Side-chain replacements in a minibinder against POP5

The surface the binder covers is made of a pair of leucine-rich strands, the residues just beyond them, a nearby loop, and a helix that mixes hydrophobic and charged side chains. It belongs to ribonuclease P/MRP protein subunit POP5 from Pleistophoridae. All structures and outcomes here are computed predictions, and none comes from a binding experiment.

Target sequence: MATKKVRYVIFKIESGNNTLLKMSDASLLNIFRDQMYEMYGSFGMMHFHNVCLTLFLLHNQIIVLKVPRAIKNEICSAMQQCKSIAGRNVTFNAIMAKSSIKRVRAYLKEKFEKEERLRGQR

Starting binder: MELSERIDYLYNLIKDIYENQKDLEKVQKVHYKFEEYVIKNADKFSEEIIKKVEDYSFKIMDMILDLMEN

This is the structural model for those sequences.
């Protein structure tokens, strides 16, 4: 039995204006891969092909990456250093990490329901 | 057309694929189109359309994560 520890890291996209990050999943992952190489060289690359973009909610400015546990901290640091993508100033802030999709789903449902309640109370 | 009708169309297409095919890849493809349309037209949305988009986005997210859970 092969068990590989993974984490689902939830990132919030921060931008100075409306989010306009219109990219394919593959293009976005290539940008992150290049950042990992820039910061960590061969070490970062050795593990990066196991990184998967699980969810990309452009409108909500949310990204979920499935990452090997071993490089979670490096991925978070690399994504925080992505300050310009396709000529736009954006940052990616890790806001939560979960061990399973079920827990990601529960977290995001609660988060969005809470935000809806707050908007409705204005 | 109308922004509201196009948003409804894209959502219902996603829902149909989810309910009848359970095909994660197809759901994600149409979800990408939904997101593109929303981003392109966000400046034109009334408060009513914004609320509809938020409700639909939540439901689509739930469908995608459900399919990933198996």
């Amino acid at each position: 039995m092969a068990t590989k520890k993974v984490r689902y890291v939830i990132f919030k996209i921060e931008s100075g204006n409306n989010t306009l990050l219109k990219m394919s999943d593959a293009s976005l992952l290539n940008i992150f891969r290049d950042q990992m190489y820039e910061m960590y060289g061969s070490f970062g690359m050795m593990h990066f092909h196991n990184v998967c973009l699980t969810l990309f909610l452009l409108h909500n400015q949310i990204i979920v990456l499935k990452v090997p546990r071993a490089i979670k901290n490096e991925i978070c640091s690399a994504m925080q250093q992505c300050k310009s993508i396709a000529g736009r100033n954006v940052t990616f802030n890790a806001i939560m990490a979960k061990s399973s999709i079920k827990r990601v789903r529960a977290y995001l449902k609660e988060k969005f329901e809470k935000e809806e309640r707050l908007r409705g109370q204005r | 057309m109308e922004l509201s009708e196009r948003i409804d169309y894209l959502y219902n297409l996603i829902k149909d694929i989810y309910e009848n095919q359970k095909d994660l890849e197809k759901v994600q493809k149409v979800h990408y189109k939904f997101e593109e349309y929303v981003i392109k037209n966000a400046d034109k949305f009334s408060e009513e359309i914004i609320k509809k988009v938020e409700d639909y986005s939540f439901k689509i997210m739930d469908m995608i994560l459900d399919l990933m859970e198996n």

The binder has 70 residues and meets the target with its second and third helices. Helix 2 lies by the target's K22, L57, L58 and H59, while helix 3 runs along the target helix from I101 to R119 and also reaches T54 and L55 on the strands. Each variant is compared with its parent, the best design up to that point. Replacements always refer to the binder.

The first variant is Y32→F/F58→W. In helix 2, Y32 grazes the target's M23 and S24, and in helix 3, F58 rests on the target's K109, F112 and E113. The pair is disfavored by the calculation and is dropped. No reliable pose emerges, so the lost hydroxyl and the larger ring cannot be judged separately.

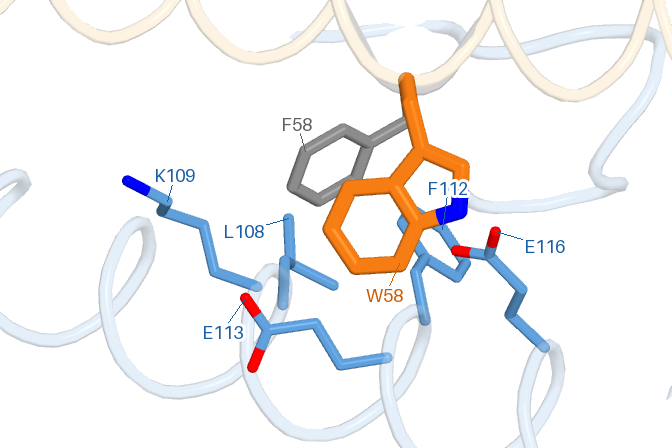
F58→W near target K109, F112 and E113, with the old side chain in gray, the new one in orange and target residues in blue. Each close-up shows one of several predicted models, with close polar atoms joined by dashes; some don't hold up in repeat predictions, and the text doesn't count them.

E35→I/F58→R changes the same phenylalanine along with E35 of helix 2, which lies against the target's L57 and L58 and hydrogen-bonds to the backbone of its L58 and H59. The result is a large predicted loss, with the binder's placement uncertain. Isoleucine cannot make those side-chain hydrogen bonds, a plausible cause, though the arginine may contribute.

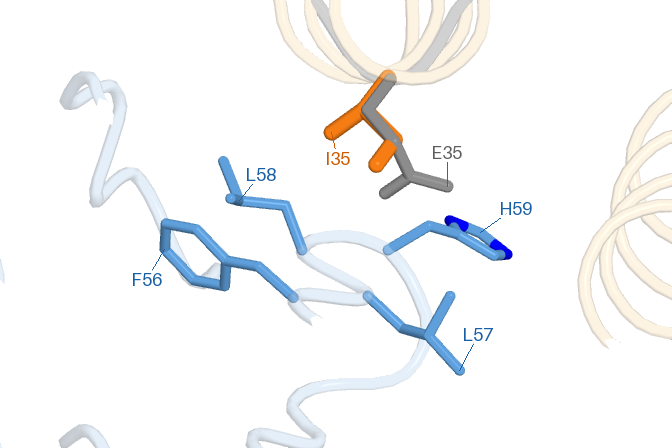
E35→I, laid onto the parent's pose, beside target F56, L57, L58 and H59.

F58→W/L65→P pairs the tryptophan with a replacement farther along helix 3, where L65 sits against the target's L55, I101 and R105. This is predicted to be strongly deleterious, and the complex is poorly defined. Proline tends to break a helix, but its effect is not isolated here.

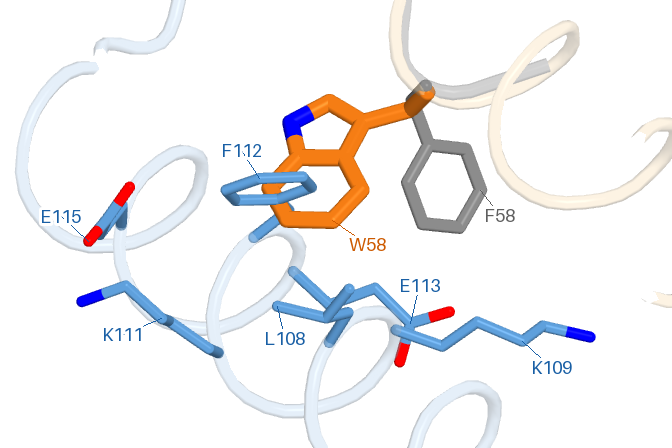
F58→W, laid onto the parent's pose, among target L108, K109, F112 and E113.

Y32→K acts alone on the tyrosine that brushes the target's M23 and S24. The predicted effect is positive, and this variant becomes the parent. K32 forms a salt bridge with target D25, hydrogen-bonds to the backbone of target F56 and leans on target L58. A flexible cation probably makes use of polar partners that the tyrosine leaves unengaged. The gain comes even though the binder's E54 and D55 now sit near the similarly charged target E116.

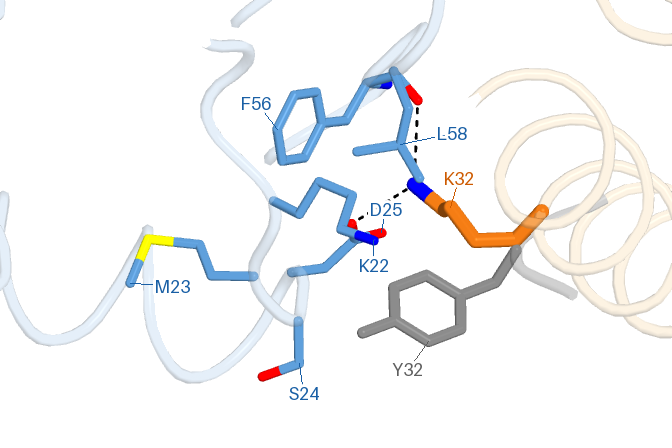
Y32→K with target M23, S24, D25, F56 and L58.

L65→E puts an acid in place of the leucine, which in this parent lies against target R105. The variant is far inferior by the score and has no dependable pose. Although an arginine might seem to invite a carboxylate, this spot adjoins hydrophobic target residues, and shielding a charge from water there is probably costly.

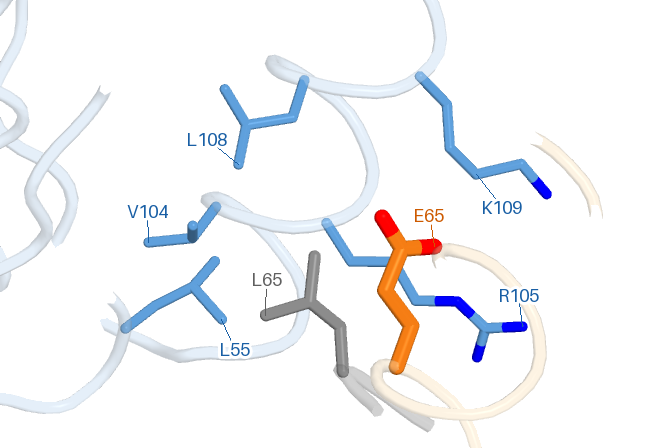
L65→E, laid onto the parent's pose, near target L55, V104, R105 and L108.

E35→D shortens the acid that bonds to the backbone of target L58 and H59, while keeping its charge. The calculation strongly disfavors it and cannot place the binder with confidence. Charge alone is evidently not enough, and glutamate's extra methylene may allow a better fit.

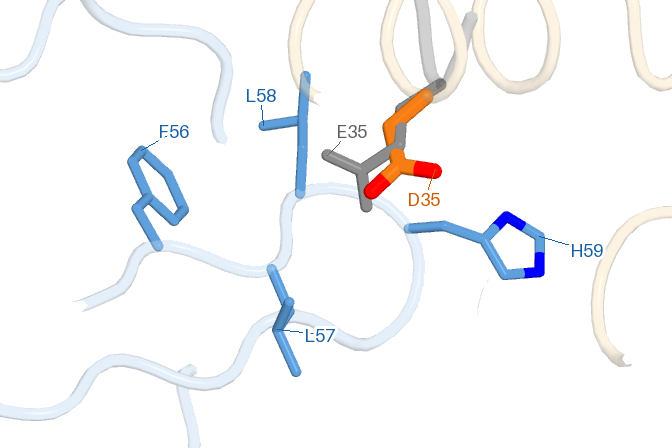
E35→D facing target F56, L57, L58 and H59.

D62→W replaces a helix 3 aspartate that forms salt bridges with the target's R105 and K109 and also lies against that lysine. A large predicted loss follows, again without a trustworthy pose. Tryptophan offers no negative charge to these basic residues, which is the likely problem.

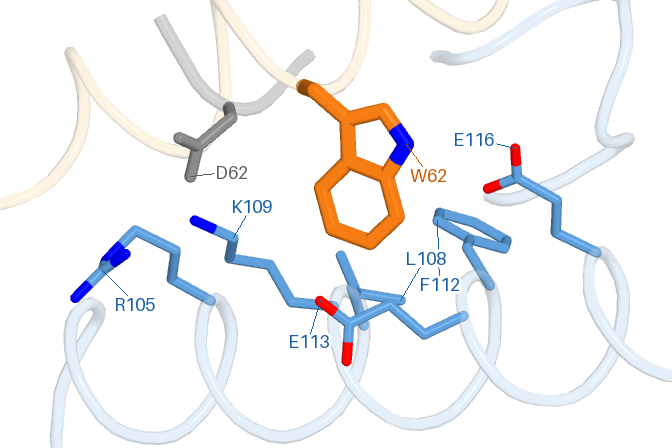
D62→W with target R105, L108, K109 and F112.

S57→I changes a helix 3 serine that has no consistent contact with the target. It is strongly favored by the calculation and joins K32 in the parent. I57 settles against target H59. Elsewhere the binder's M61 reaches target K109 and its I64 regains target L55, while its K32 and E36 come away from target L58. The larger, nonpolar side chain probably fills space beside the histidine that serine leaves open.

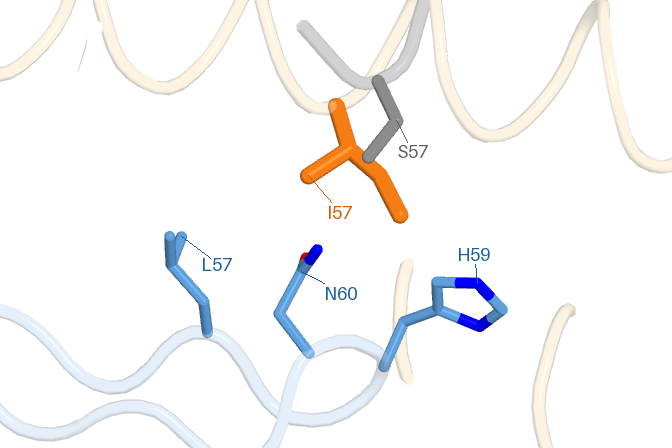
S57→I next to target L57, H59 and N60.

M61→F/L65→W puts aromatic rings on neighboring turns of helix 3. M61 nestles among the target's L57, L108, K109 and F112, and L65 meets its I101 and R105. The predicted effect is strongly negative, and no convincing pose is found. These already occupied sites may lack room for rigid rings, though either replacement could be responsible.

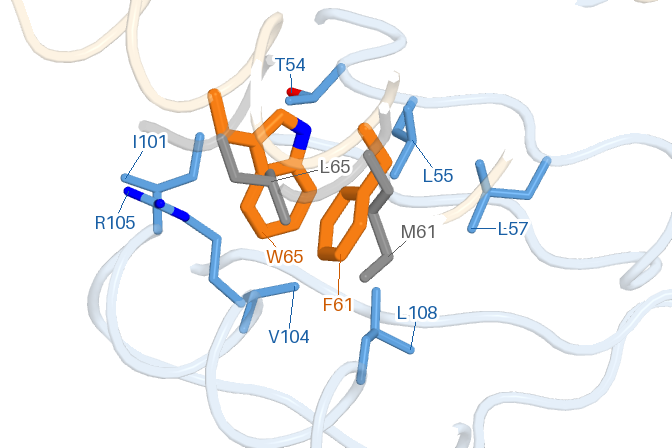
M61→F/L65→W among target L55, L57, I101, R105 and L108.

E35→W/E69→K exchanges the glutamate bonded to the target's L58 and H59 backbone, together with one near the binder's C terminus that touches target K102 and pairs with target R105. The variant is predicted to be highly deleterious, and its pose is unresolved. Both changes are plausible liabilities, since one removes a hydrogen-bond acceptor and the other brings a positive charge to a basic surface.

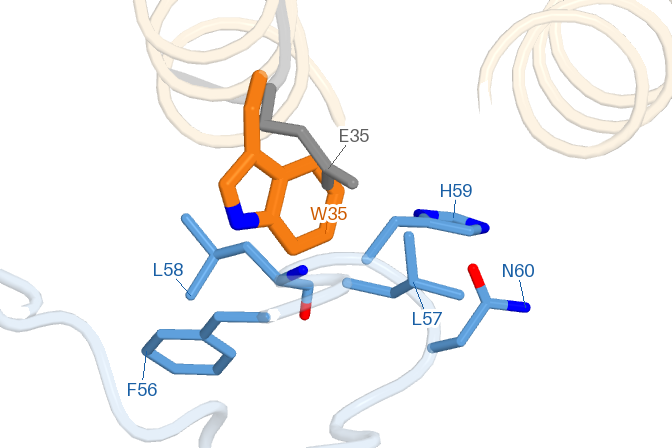
E35→W, laid onto the parent's pose, by target L57, L58, H59 and N60.

D62→L substitutes a nonpolar residue of similar shape for the aspartate between target R105 and K109. By the score it is far inferior. L62 still lies against K109, but the salt bridges are gone, and the binder's F58 and M61 lose touch with target K109 and L108, respectively. Nonpolar contact apparently cannot stand in for the charge pairing.

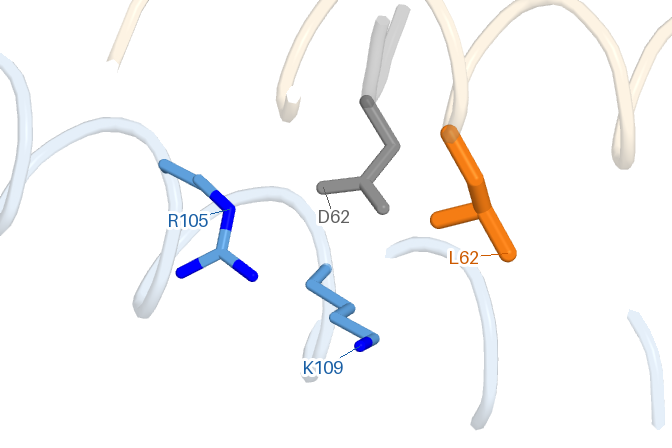
D62→L beside target R105 and K109.

F45→Q/D62→Q combines a change in a binder loop, where F45 has no lasting target contact, with an amide in place of the aspartate paired with target R105 and K109. The calculation returns a large predicted loss. The binder shifts, Q62 only skims target E113, and the binder's F58 leaves target K109 and F112. Q45 stays off the interface. Losing the acid would fit the other results at position 62, but removing F45 might also disturb the binder's own fold.

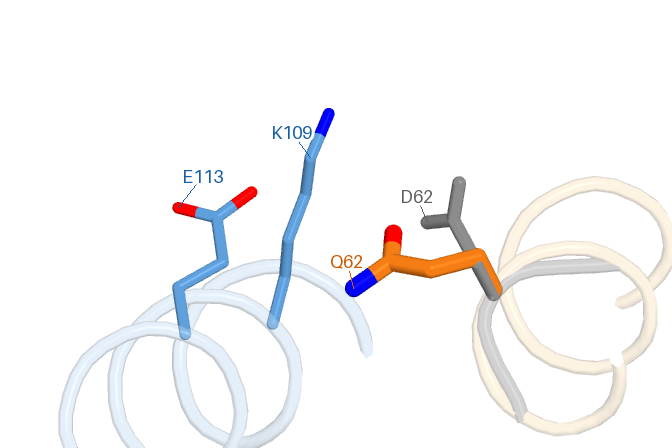
D62→Q near target K109 and E113, with the parent binder laid onto the variant's pose.

F58→L/D62→E makes two conservative changes, to the ring on target K109, F112 and E113 and to the acid bridging target R105 and K109. Together they are heavily disfavored by the calculation, leaving the pose in doubt. The charge survives, so the cause may be the acid's added length, the missing ring, or both.

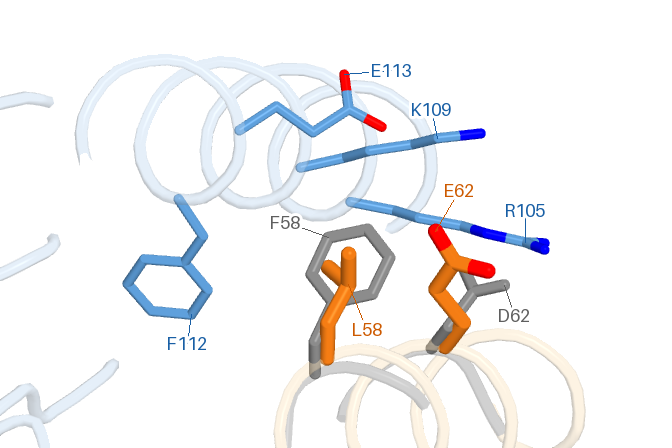
F58→L/D62→E with target R105, K109, F112 and E113.

L65→G removes the side chain that rests on target I101 and R105. The predicted effect is sharply negative, with no well-defined complex. Glycine gives up the hydrophobic contact and makes a helix more flexible. Taken with the glutamate result, this suggests that the position needs nonpolar bulk.

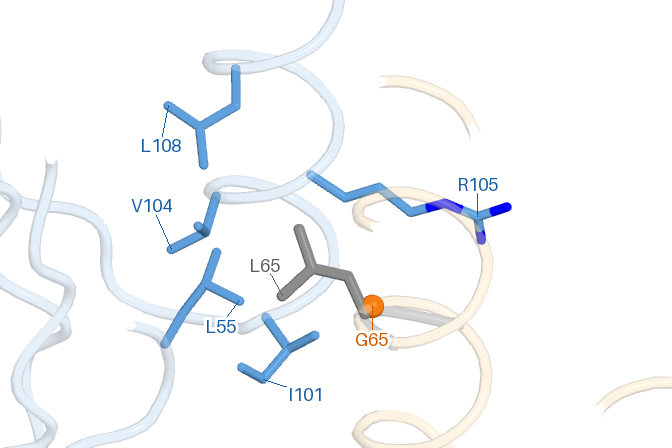
L65→G, laid onto the parent's pose, near target L55, I101, R105 and L108.

F58→K exchanges the ring on target K109, F112 and E113 for a long cation. It is predicted to be about neutral, and the parent keeps F58. K58 maintains contact with F112 and adds a salt bridge to target E116, while the binder's E54 is no longer close to that acid. Better electrostatics seem to offset the reduced packing, so an aromatic ring is not essential here.

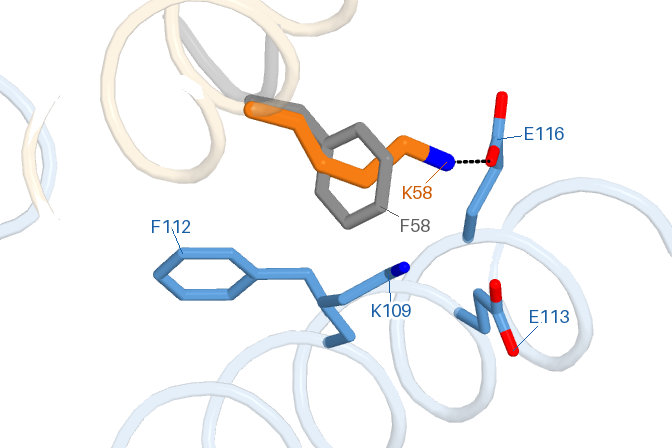
F58→K among target K109, F112, E113 and E116.

E35→S places a small hydroxyl side chain where glutamate meets target L57 and the backbone of L58 and H59. This is a large predicted loss, and the binder finds no reliable position. Serine can hydrogen-bond, but it probably cannot reproduce glutamate's reach and packing.

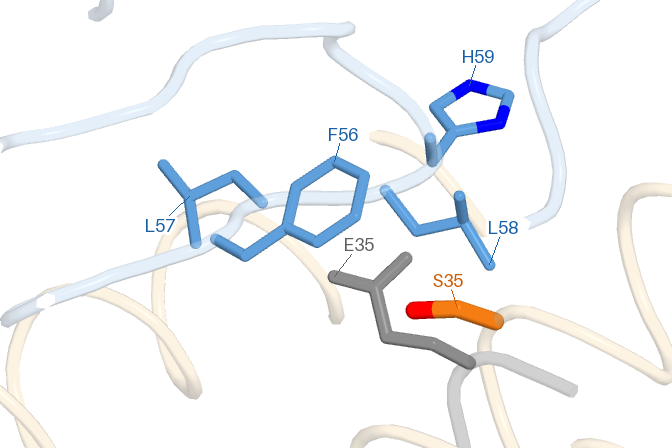
E35→S opposite target F56, L57, L58 and H59.

E36→F/I39→A alters adjacent turns of helix 2, where E36 makes slight contact with target K22 and I39 lies against target L20 and L58. The pair is predicted to be beneficial, and both replacements pass into the parent. F36 spreads over target K22, M23 and L58, A39 touches K22, and the binder's E54 now lies against target H59. The ring probably covers this patch better, with alanine perhaps making room for it, but neither is tested alone.

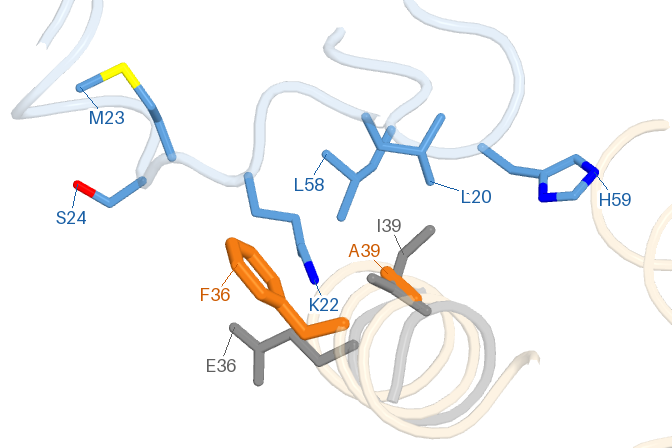
E36→F/I39→A with target L20, K22, M23 and L58.

E35→D returns on this new parent, again shortening the glutamate that sits on target L57 and L58 and bonds to the adjacent backbone. The variant is far inferior by the score. This time a pose is available, and D35 retains both the packing and the hydrogen bonds to target L58 and H59, so its own contacts do not explain the loss. The binder's I64 and L65 leave target L55 while its M61 moves onto it, which may mean that the shorter acid changes how helix 3 is seated.

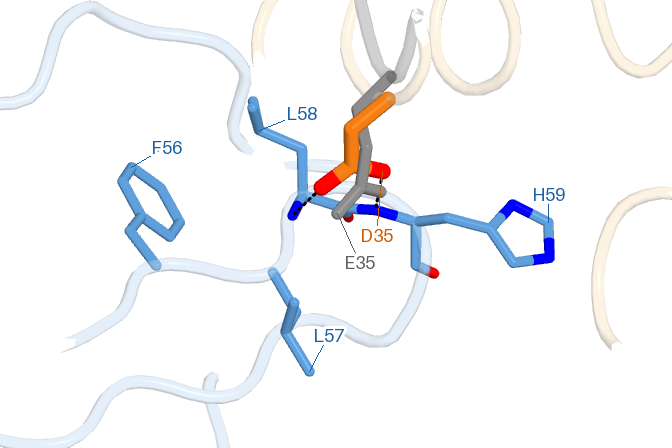
E35→D alongside target F56, L57, L58 and H59.

F58→K/D62→L joins two replacements previously tried singly, removing the ring on target K109, F112 and E113 and the salt bridges to target R105 and K109. The calculation strongly disfavors the combination. K58 touches F112 without pairing with target E116, L62 keeps only packing against K109, and the binder's E54 loses its hold on target H59. Since the lysine was neutral and the leucine deleterious on the previous parent, the missing aspartate is the likelier cause.

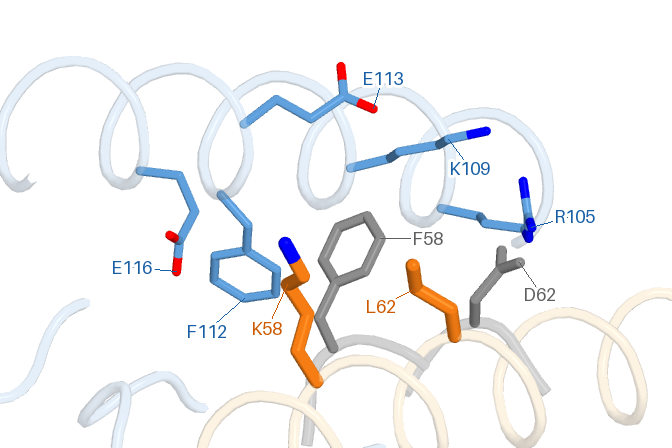
F58→K/D62→L near target R105, K109, F112 and E116.

The best design overall carries Y32→K/E36→F/I39→A/S57→I. It is far superior to the starting binder by the score, and its interface is predicted with confidence.

Final binder: MELSERIDYLYNLIKDIYENQKDLEKVQKVHKKFEFYVAKNADKFSEEIIKKVEDYIFKIMDMILDLMEN

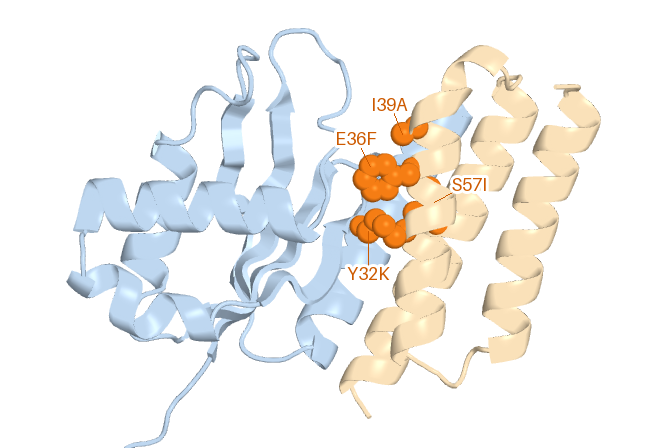
The final complex, with the target in pale blue, the binder in pale orange and the side chains that differ from the start as orange spheres.

On this target the predictions favor a hydrophobic center bordered by well-matched polar groups. In binder helix 2, position 35 is best as glutamate, bonded to the backbone of target L58 and H59. Lysine at 32 pairs with target D25, and phenylalanine at 36 together with alanine at 39 covers the patch around target K22, M23 and L58.

In helix 3, isoleucine at 57 against target H59 gives the largest predicted gain. Position 58 accepts phenylalanine or lysine, both able to lie on target F112. The binder's M61, I64, L65 and M68 supply nonpolar packing between the target's strands and helix, although I64 and M68 are never varied. Aspartate at 62 pairs with target R105 and K109, with the binder's D66 and E69 also engaging R105 and its E54 engaging R119.

The predictions argue against shortening glutamate 35, removing the charge at 62, or putting an acid or glycine at 65. Proline at 65, aromatics at 61 and 65, and lysine at 69 also look unpromising, though they appear only in combinations. The favored changes mostly add contacts where the binder had few, while leaving its established anchors in place.